The binder covers an exposed β-strand on a barstar family protein from Bradyrhizobium, along with a neighbouring strand, nearby loops and one side of a helix. The strand's edge offers backbone hydrogen bonds, and the side chains around it are largely nonpolar. The binder is a nanobody of 122 residues, numbered sequentially rather than by an antibody scheme. All structures and binding changes here are computed predictions, not measurements.

Target sequence: MTSKAALLATLAAQLGLPDYFGNTWDAFEECIRDLSWLPHGPVFVAHADVPLISDVSNAMTYVAILNDAVCKMSRSADHPLSVAFPPQYRDQVMWLLRADHARRT

Starting nanobody: QVQLVESGGGLVQPGGSLRLSCAASGFTISNRLMGWYRQAPGKQRELVARFHRDLPTLYADSVKGRFTISGDNAKNTVYLQMNSLKPEDTAVYYCNAAIVVSVGMPPGDNYWGQGTQVTVSS

Folding the sequences together gives this model.
Amino acid sequence: MTSKAALLATLAAQLGLPDYFGNTWDAFEECIRDLSWLPHGPVFVAHADVPLISDVSNAMTYVAILNDAVCKMSRSADHPLSVAFPPQYRDQVMWLLRADHARRT
Amino acid sequence: QVQLVESGGGLVQPGGSLRLSCAASGFTISNRLMGWYRQAPGKQRELVARFHRDLPTLYADSVKGRFTISGDNAKNTVYLQMNSLKPEDTAVYYCNAAIVVSVGMPPGDNYWGQGTQVTVSS
Repeated sequence: MTSKAALLATLAAQLGLPDYFGNTWDAFEECIRDLSWLPHGPVFVAHADVPLISDVSNAMTYVAILNDAVCKMSRSADHPLSVAFPPQYRDQVMWLLRADHARRT
Repeated sequence: QVQLVESGGGLVQPGGSLRLSCAASGFTISNRLMGWYRQAPGKQRELVARFHRDLPTLYADSVKGRFTISGDNAKNTVYLQMNSLKPEDTAVYYCNAAIVVSVGMPPGDNYWGQGTQVTVSS
């Protein structure tokens, strides 16, 4: 997945987001922290690689949104959220999280 | 077509052991987030354990050190080994395959089994 628009369209389709979903980071962040329209049960966001890696600013934003959503939703009774990246990308994901935090401070 | 079938529940004395099985058909478990949940009367369903190749195995604090989740890809089956059982472990135990939202991989629907009763009583 090499573009923000393509990534968000894929996620919206698979999460069943409404047609007026605006394909913005703010809209995605709101949706992934809610999940109330989905059937009761855990939600797992799986990745074959790290999306948007050629667009580091967007990659940082994406990974940060997922990390914050996991933290909020991990104790959800209705829709516990888990996110995975392949193990060979673990250091890169951690770097993106640290870099996002640094740019926000 | 898609089924999760739990088995291995029953009545056991405190301190005893049981092994639950969850046989999956209609999909392969090897790339799914599989889990065991339980629901006691009057309570909400709670996570007991979850298993995925790419995630650390997670246990509820109340079962750590006593329960072990494992998978057998050849039999397409997930197990929950329950040792040192306590009366508070009494519940219906459910197997789950989590909904998968996938970036660069096939997606997957949420599936629940019908449950198996575990009763720990003297």

The nanobody's CDR3 loop runs along that edge, with I99, V101 and V103 pairing backbone to backbone with target P42, F44, A46 and A48. Binder L33, H52, L55 and V100 gather around target F44. Each mutant alters the incumbent, the best nanobody so far, and is compared with it.

## Mutant 1: A98->S + G104->R

A98->S + G104->R is predicted to underperform the starting design, which remains the incumbent. Binder A98 rests on target P42, while G104 only grazes target A48. Serine adds polarity to a nonpolar contact, and arginine brings bulk and charge. Either could matter, but the mutant cannot be placed reliably on the target.

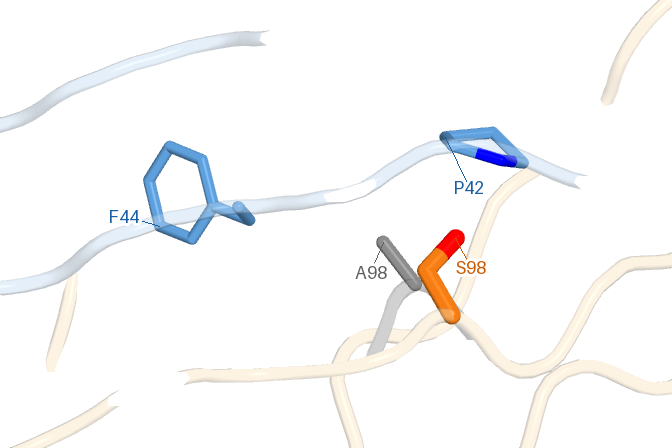
A98->S near target P42 and F44, with the old side chain gray, the new one orange and target residues blue. Each close-up shows one of several predicted models, with close polar atoms joined by dashes; the discussion ignores those that don't recur across predictions.

## Mutant 2: D54->W + V101->M

D54->W + V101->M probably makes a far better binder, by prediction, and both mutations are carried forward. In CDR2, D54 touches only target P87, whereas tryptophan spreads across target A84, F85, P86 and P87. Aromatic rings sit well against proline, which plausibly helps. M101 keeps valine's backbone bonds and its packing against target L15 and V45, but loses target Q14. Neither mutation can be credited alone.

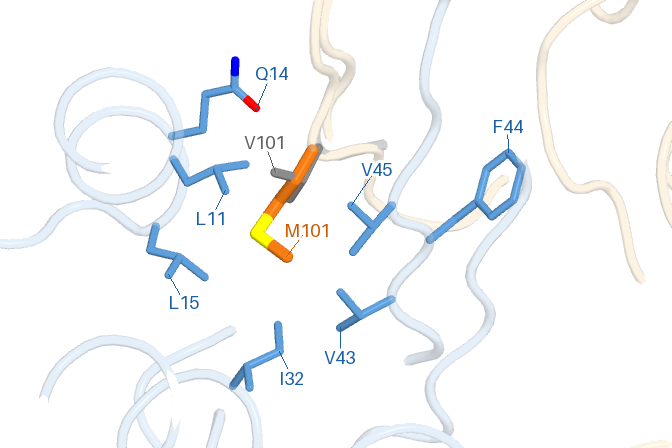
V101->M among target L11, Q14, L15, I32 and V45.

## Mutant 3: I99->V + S102->E

Once I99->V + S102->E is in the sequence, predicted affinity is far lower. Both CDR3 positions keep their contacts, and glutamate adds one with target A46. Further along, M105 gains a backbone hydrogen bond to target Q14 but leaves target A46, and V103 loses target L11 and its backbone bond to target A48. The cost may lie in this disturbance of the loop.

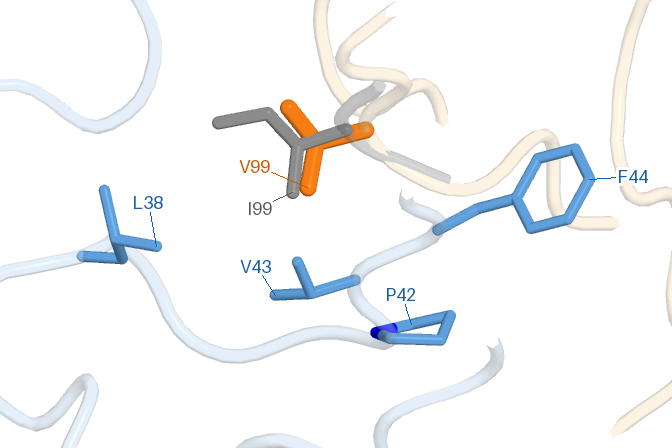
I99->V beside target L38, P42, V43 and F44.

## Mutant 4: S102->Y

For S102->Y, computed affinity is down. Tyrosine retains the backbone hydrogen bond to target Q14 and leans on target A46. However, binder M105 loses that same alanine, and V103 loses target L7 and L11. A large side chain here seems to gain its contact at its neighbours' expense.

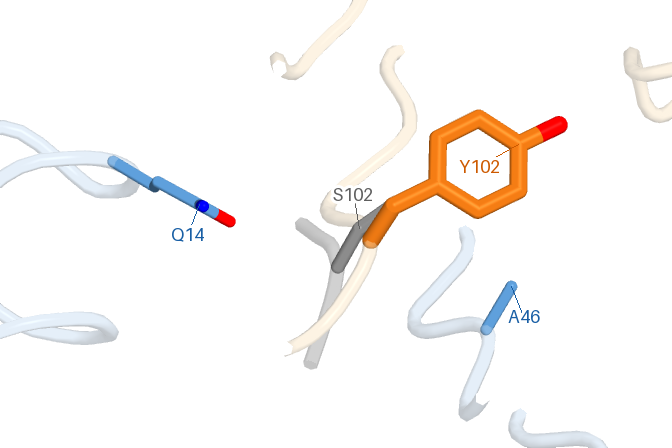
S102->Y with target Q14 and A46.

## Mutant 5: W54->G + V103->I

If W54->G + V103->I is applied, binding is expected to fall sharply. Glycine removes the ring covering target A84 through P87. Isoleucine enlarges a valine already enclosed by target M1, L7, L11, H47 and P51. Lost packing and crowding are both plausible, but no dependable complex emerges to separate them.

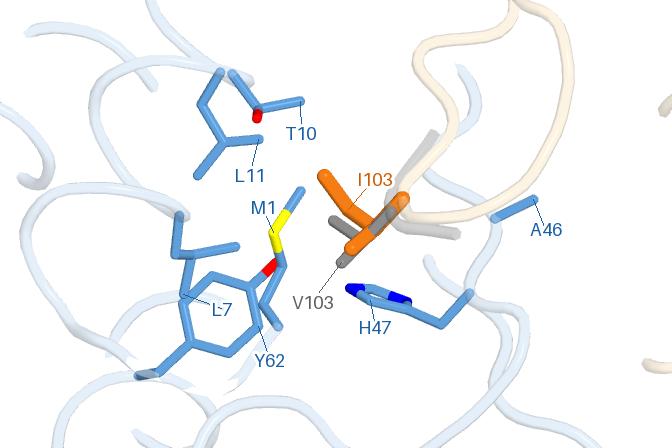
V103->I among target M1, L7, L11 and H47.

## Mutant 6: G104->Y

Following G104->Y, the target is predicted to be bound less well than by the incumbent. Where glycine hardly reaches target A48, tyrosine lies against target M1, A48 and D49 and hydrogen-bonds to the M1 backbone. Binder I99 also gains target L38. Yet V103 loses target L11, H47 and its backbone bond to A46, suggesting that the new contacts do not repay a loosened strand pairing.

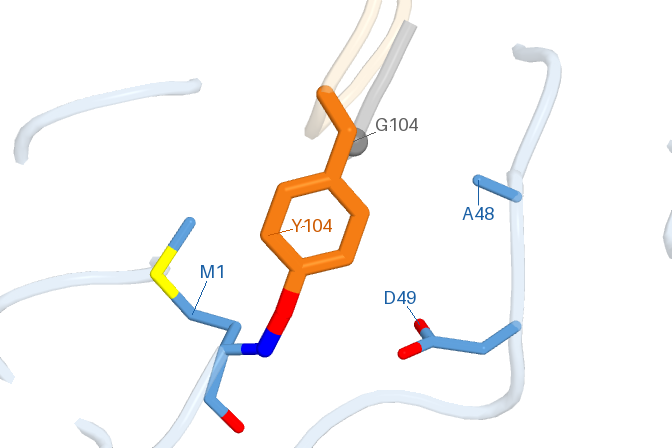
G104->Y beside target M1, A48 and D49.

## Mutant 7: A98->G + I99->Y

A98->G + I99->Y trails the incumbent in predicted binding. Y99 keeps isoleucine's contacts, reaches target L38 and hydrogen-bonds to the backbone of target Q14, while M101 gains target L11. Without its methyl group, though, position 98 almost lets go of target P42, and framework W112 loses target G41 and its hydrogen bond to target H40. Losses along this target loop may outweigh the gains.

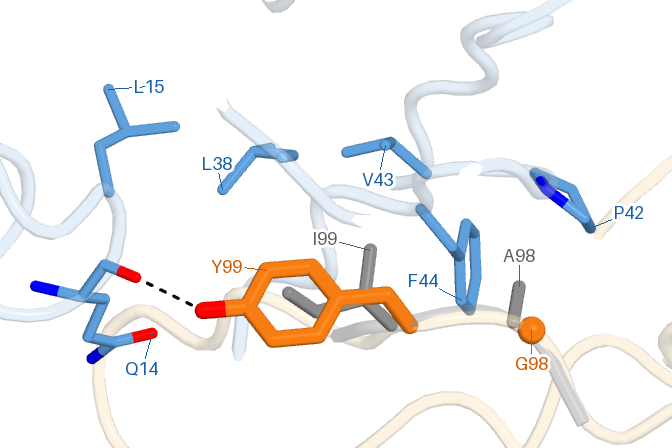
A98->G + I99->Y with target Q14, L38, P42 and V43.

## Mutant 8: G104->I

As modelled, G104->I is probably a far worse binder. Isoleucine makes fuller contact with target A48, and I99 gains target L38. Meanwhile V103 loses target L11 and its backbone bond to target A48, and M105 loses target H47. As with tyrosine, a side chain at 104 unsettles V103, so glycine may permit a loop shape that bulky residues resist.

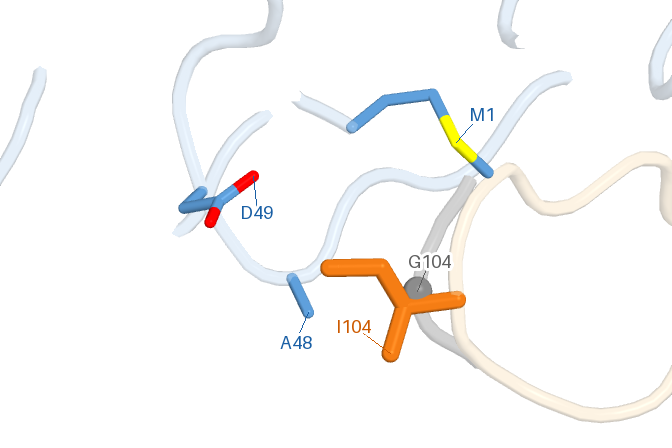
G104->I near target M1, A48 and D49.

## Mutant 9: L55->F + N96->T

With L55->F + N96->T in place, expected affinity is much lower. In the incumbent, L55 meets target A84 and N96 meets target P42. Phenylalanine needs more room, and threonine branches close to the backbone. The mutant's position on the target is uncertain, so contacts cannot assign the blame.

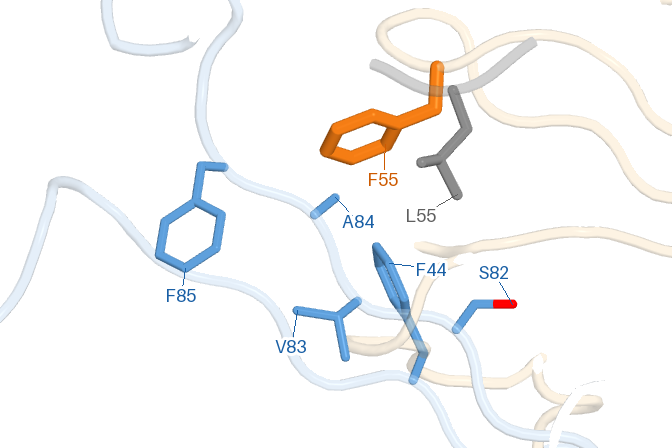
L55->F laid onto the incumbent's pose, near target F44, S82 and A84.

## Mutant 10: H52->Y + N96->F

H52->Y + N96->F sends computed affinity steeply down. Binder H52 lies against target F44 and N96 against target P42, and both become larger aromatic residues. They may overfill the centre of the interface, although there is no trustworthy arrangement to confirm it.

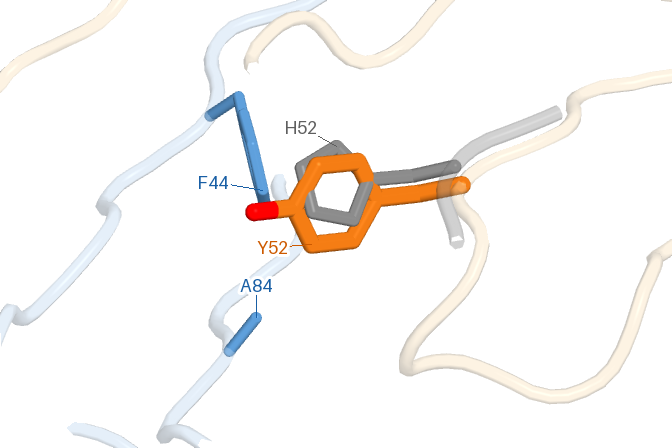
H52->Y beside target F44 and A84.

## Mutant 11: L33->P + P107->T

If the binder takes L33->P + P107->T, predicted binding goes down. Position 33 in CDR1 still touches target F44, now joined by binder L55, and position 107 still touches target Q14. But R50 loses its hydrogen bond to target S82, and W112 releases target H40 and G41. Proline restricts the backbone, so adding one and removing another may shift these neighbours.

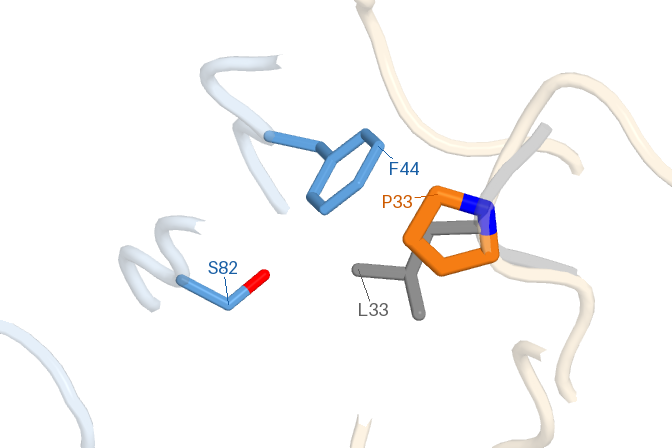
L33->P with target F44 and S82.

## Mutant 12: L55->N + V103->A

After L55->N + V103->A, the target is expected to be held far more weakly. Asparagine puts a polar amide where leucine meets target A84, and alanine shortens the side chain reaching target L7 and L11. No convincing complex is obtained, so lost nonpolar packing is only an inference.

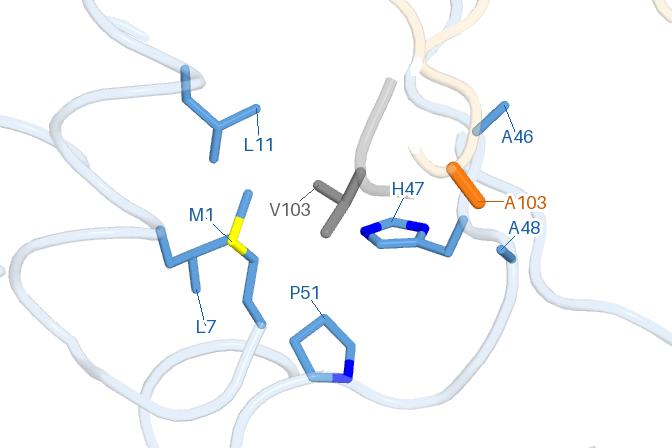
V103->A laid onto the incumbent's pose, among target L7, L11, H47 and P51.

## Mutant 13: A98->V + V103->M

A98->V + V103->M falls far short of the incumbent in modelled binding. Both side chains grow, one against target P42 and the other between the target's first helix and H47, and their new contacts cannot be established. Every replacement of V103 has fared badly, which suggests a snug site, though each came with a second mutation.

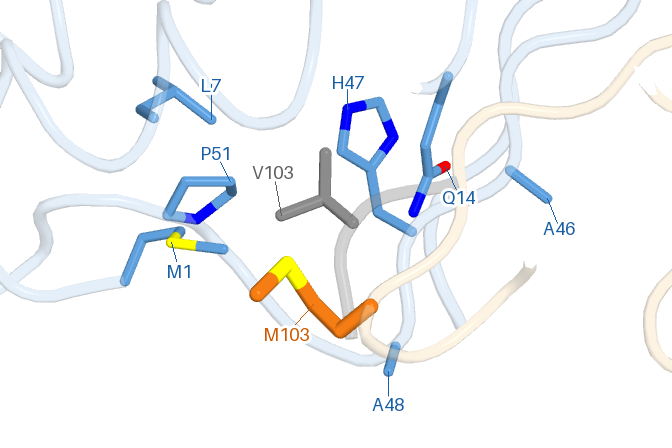
V103->M among target M1, L7, H47 and P51.

## Mutant 14: V100->L

The prediction makes V100->L a likely better binder, and it becomes the incumbent. Like valine, leucine sits against target F44, but it reaches further and branches further from the backbone. Its neighbours gain contacts, I99 with target L38 and M101 with target L11, while W112 gives up target G41. A better fit on the aromatic ring may help seat the whole stretch.

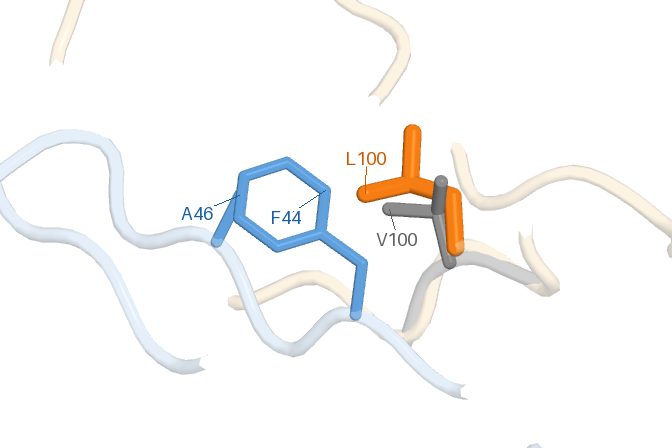
V100->L beside target F44 and A46.

## Mutant 15: S102->I + G104->I

Once S102->I + G104->I is introduced, predicted affinity is much lower. Two small residues, one bonded through its backbone to target Q14 and one skirting target A48, give way to branched ones flanking binder V103. The resulting pose is unreliable, but the outcome agrees with the earlier cost of bulk at each position.

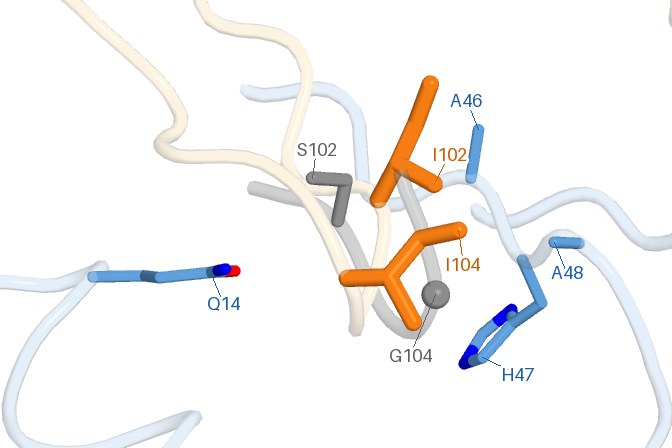
S102->I + G104->I with target Q14, A46, H47 and A48.

## Mutant 16: N96->T + L100->I

For N96->T + L100->I, computed affinity drops a long way. T96 no longer holds target P42, and I100 only brushes target F44. Binder M101 gains target Q14, but I99 loses target L38 and V43, and V103 loses target L11. Leucine and isoleucine are isomers, so shape may matter at 100. However, N96->T has now appeared in two poor mutants and could be responsible.

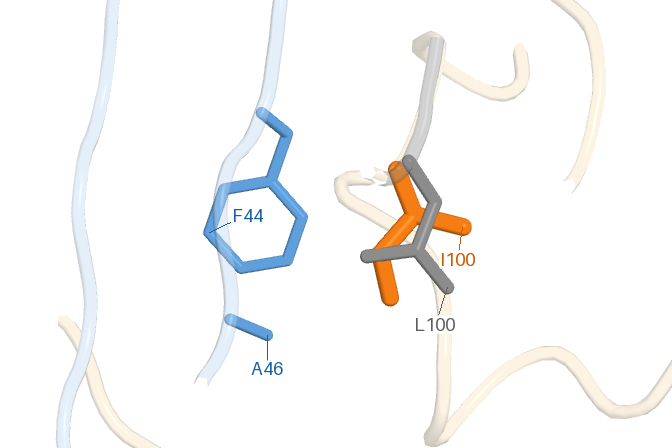
L100->I near target F44 and A46.

## Mutant 17: L33->F

If L33->F is applied, binding is predicted to weaken greatly. Phenylalanine keeps the contact with target F44 and extends to target S82, while binder R50 loses its hydrogen bond to that serine. The ring apparently displaces a polar partner. The same bond disappears in the mutant with proline at 33.

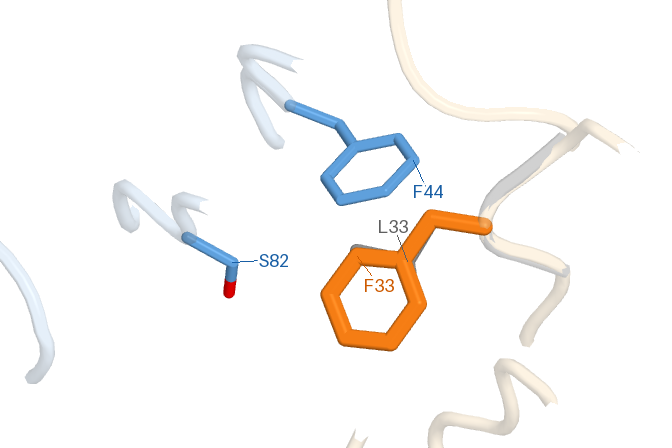
L33->F beside target F44 and S82.

## Mutant 18: I99->Y + S102->G

Following I99->Y + S102->G, the target is predicted to be bound better than by the incumbent, and both mutations are kept. Tyrosine preserves the strand pairing and the packing against target L38 and V43, and adds a hydrogen bond to the backbone of target Q14. G102 retains its own bond to Q14, which needs no side chain, although V103 loses target L11.

The same tyrosine fared worse alongside A98->G. Keeping alanine at 98, gaining flexibility at 102, or both may explain the difference.

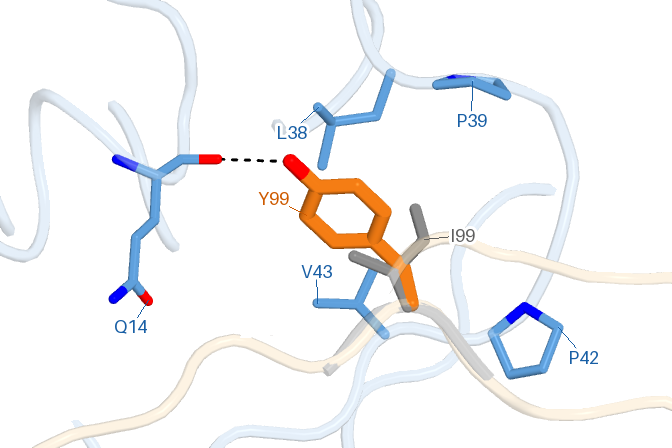
I99->Y among target Q14, L38, P39, P42 and V43.

## What the target asks of a binder

The best design overall carries D54->W + I99->Y + V100->L + V101->M + S102->G. It is predicted to bind far better than the start, with a confidently modelled interface.

Final nanobody: QVQLVESGGGLVQPGGSLRLSCAASGFTISNRLMGWYRQAPGKQRELVARFHRWLPTLYADSVKGRFTISGDNAKNTVYLQMNSLKPEDTAVYYCNAAYLMGVGMPPGDNYWGQGTQVTVSS

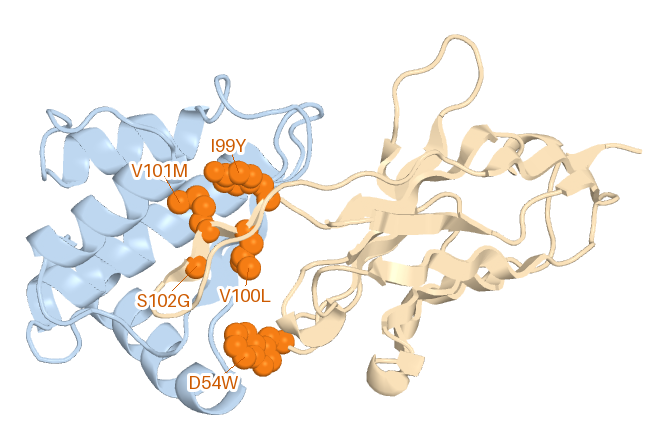
The final complex, with the target pale blue, the binder pale orange and side chains that differ from the start as orange spheres.

The predictions favor a CDR3 that pairs with the target's strand through the backbone of binder positions 99, 101 and 103. In the preferred combination, tyrosine at 99 reaches target Q14, methionine at 101 lies among target L11, L15, I32, V43 and V45, and valine at 103 fits against target L7 and H47. Leucine at 100 suits target F44 and is the only gain isolated by a single mutation. A broad aromatic ring at binder position 54 covers target A84 through P87.

The predictions also favor keeping binder A98 and N96 against target P42, and L33, H52 and L55 unchanged, though most of that evidence comes from paired mutations. They disfavor bulk at binder positions 102 and 104, and new contacts that cost the strand pairing or the hydrogen bonds from binder R50 to target S82 and from binder W112 to target H40.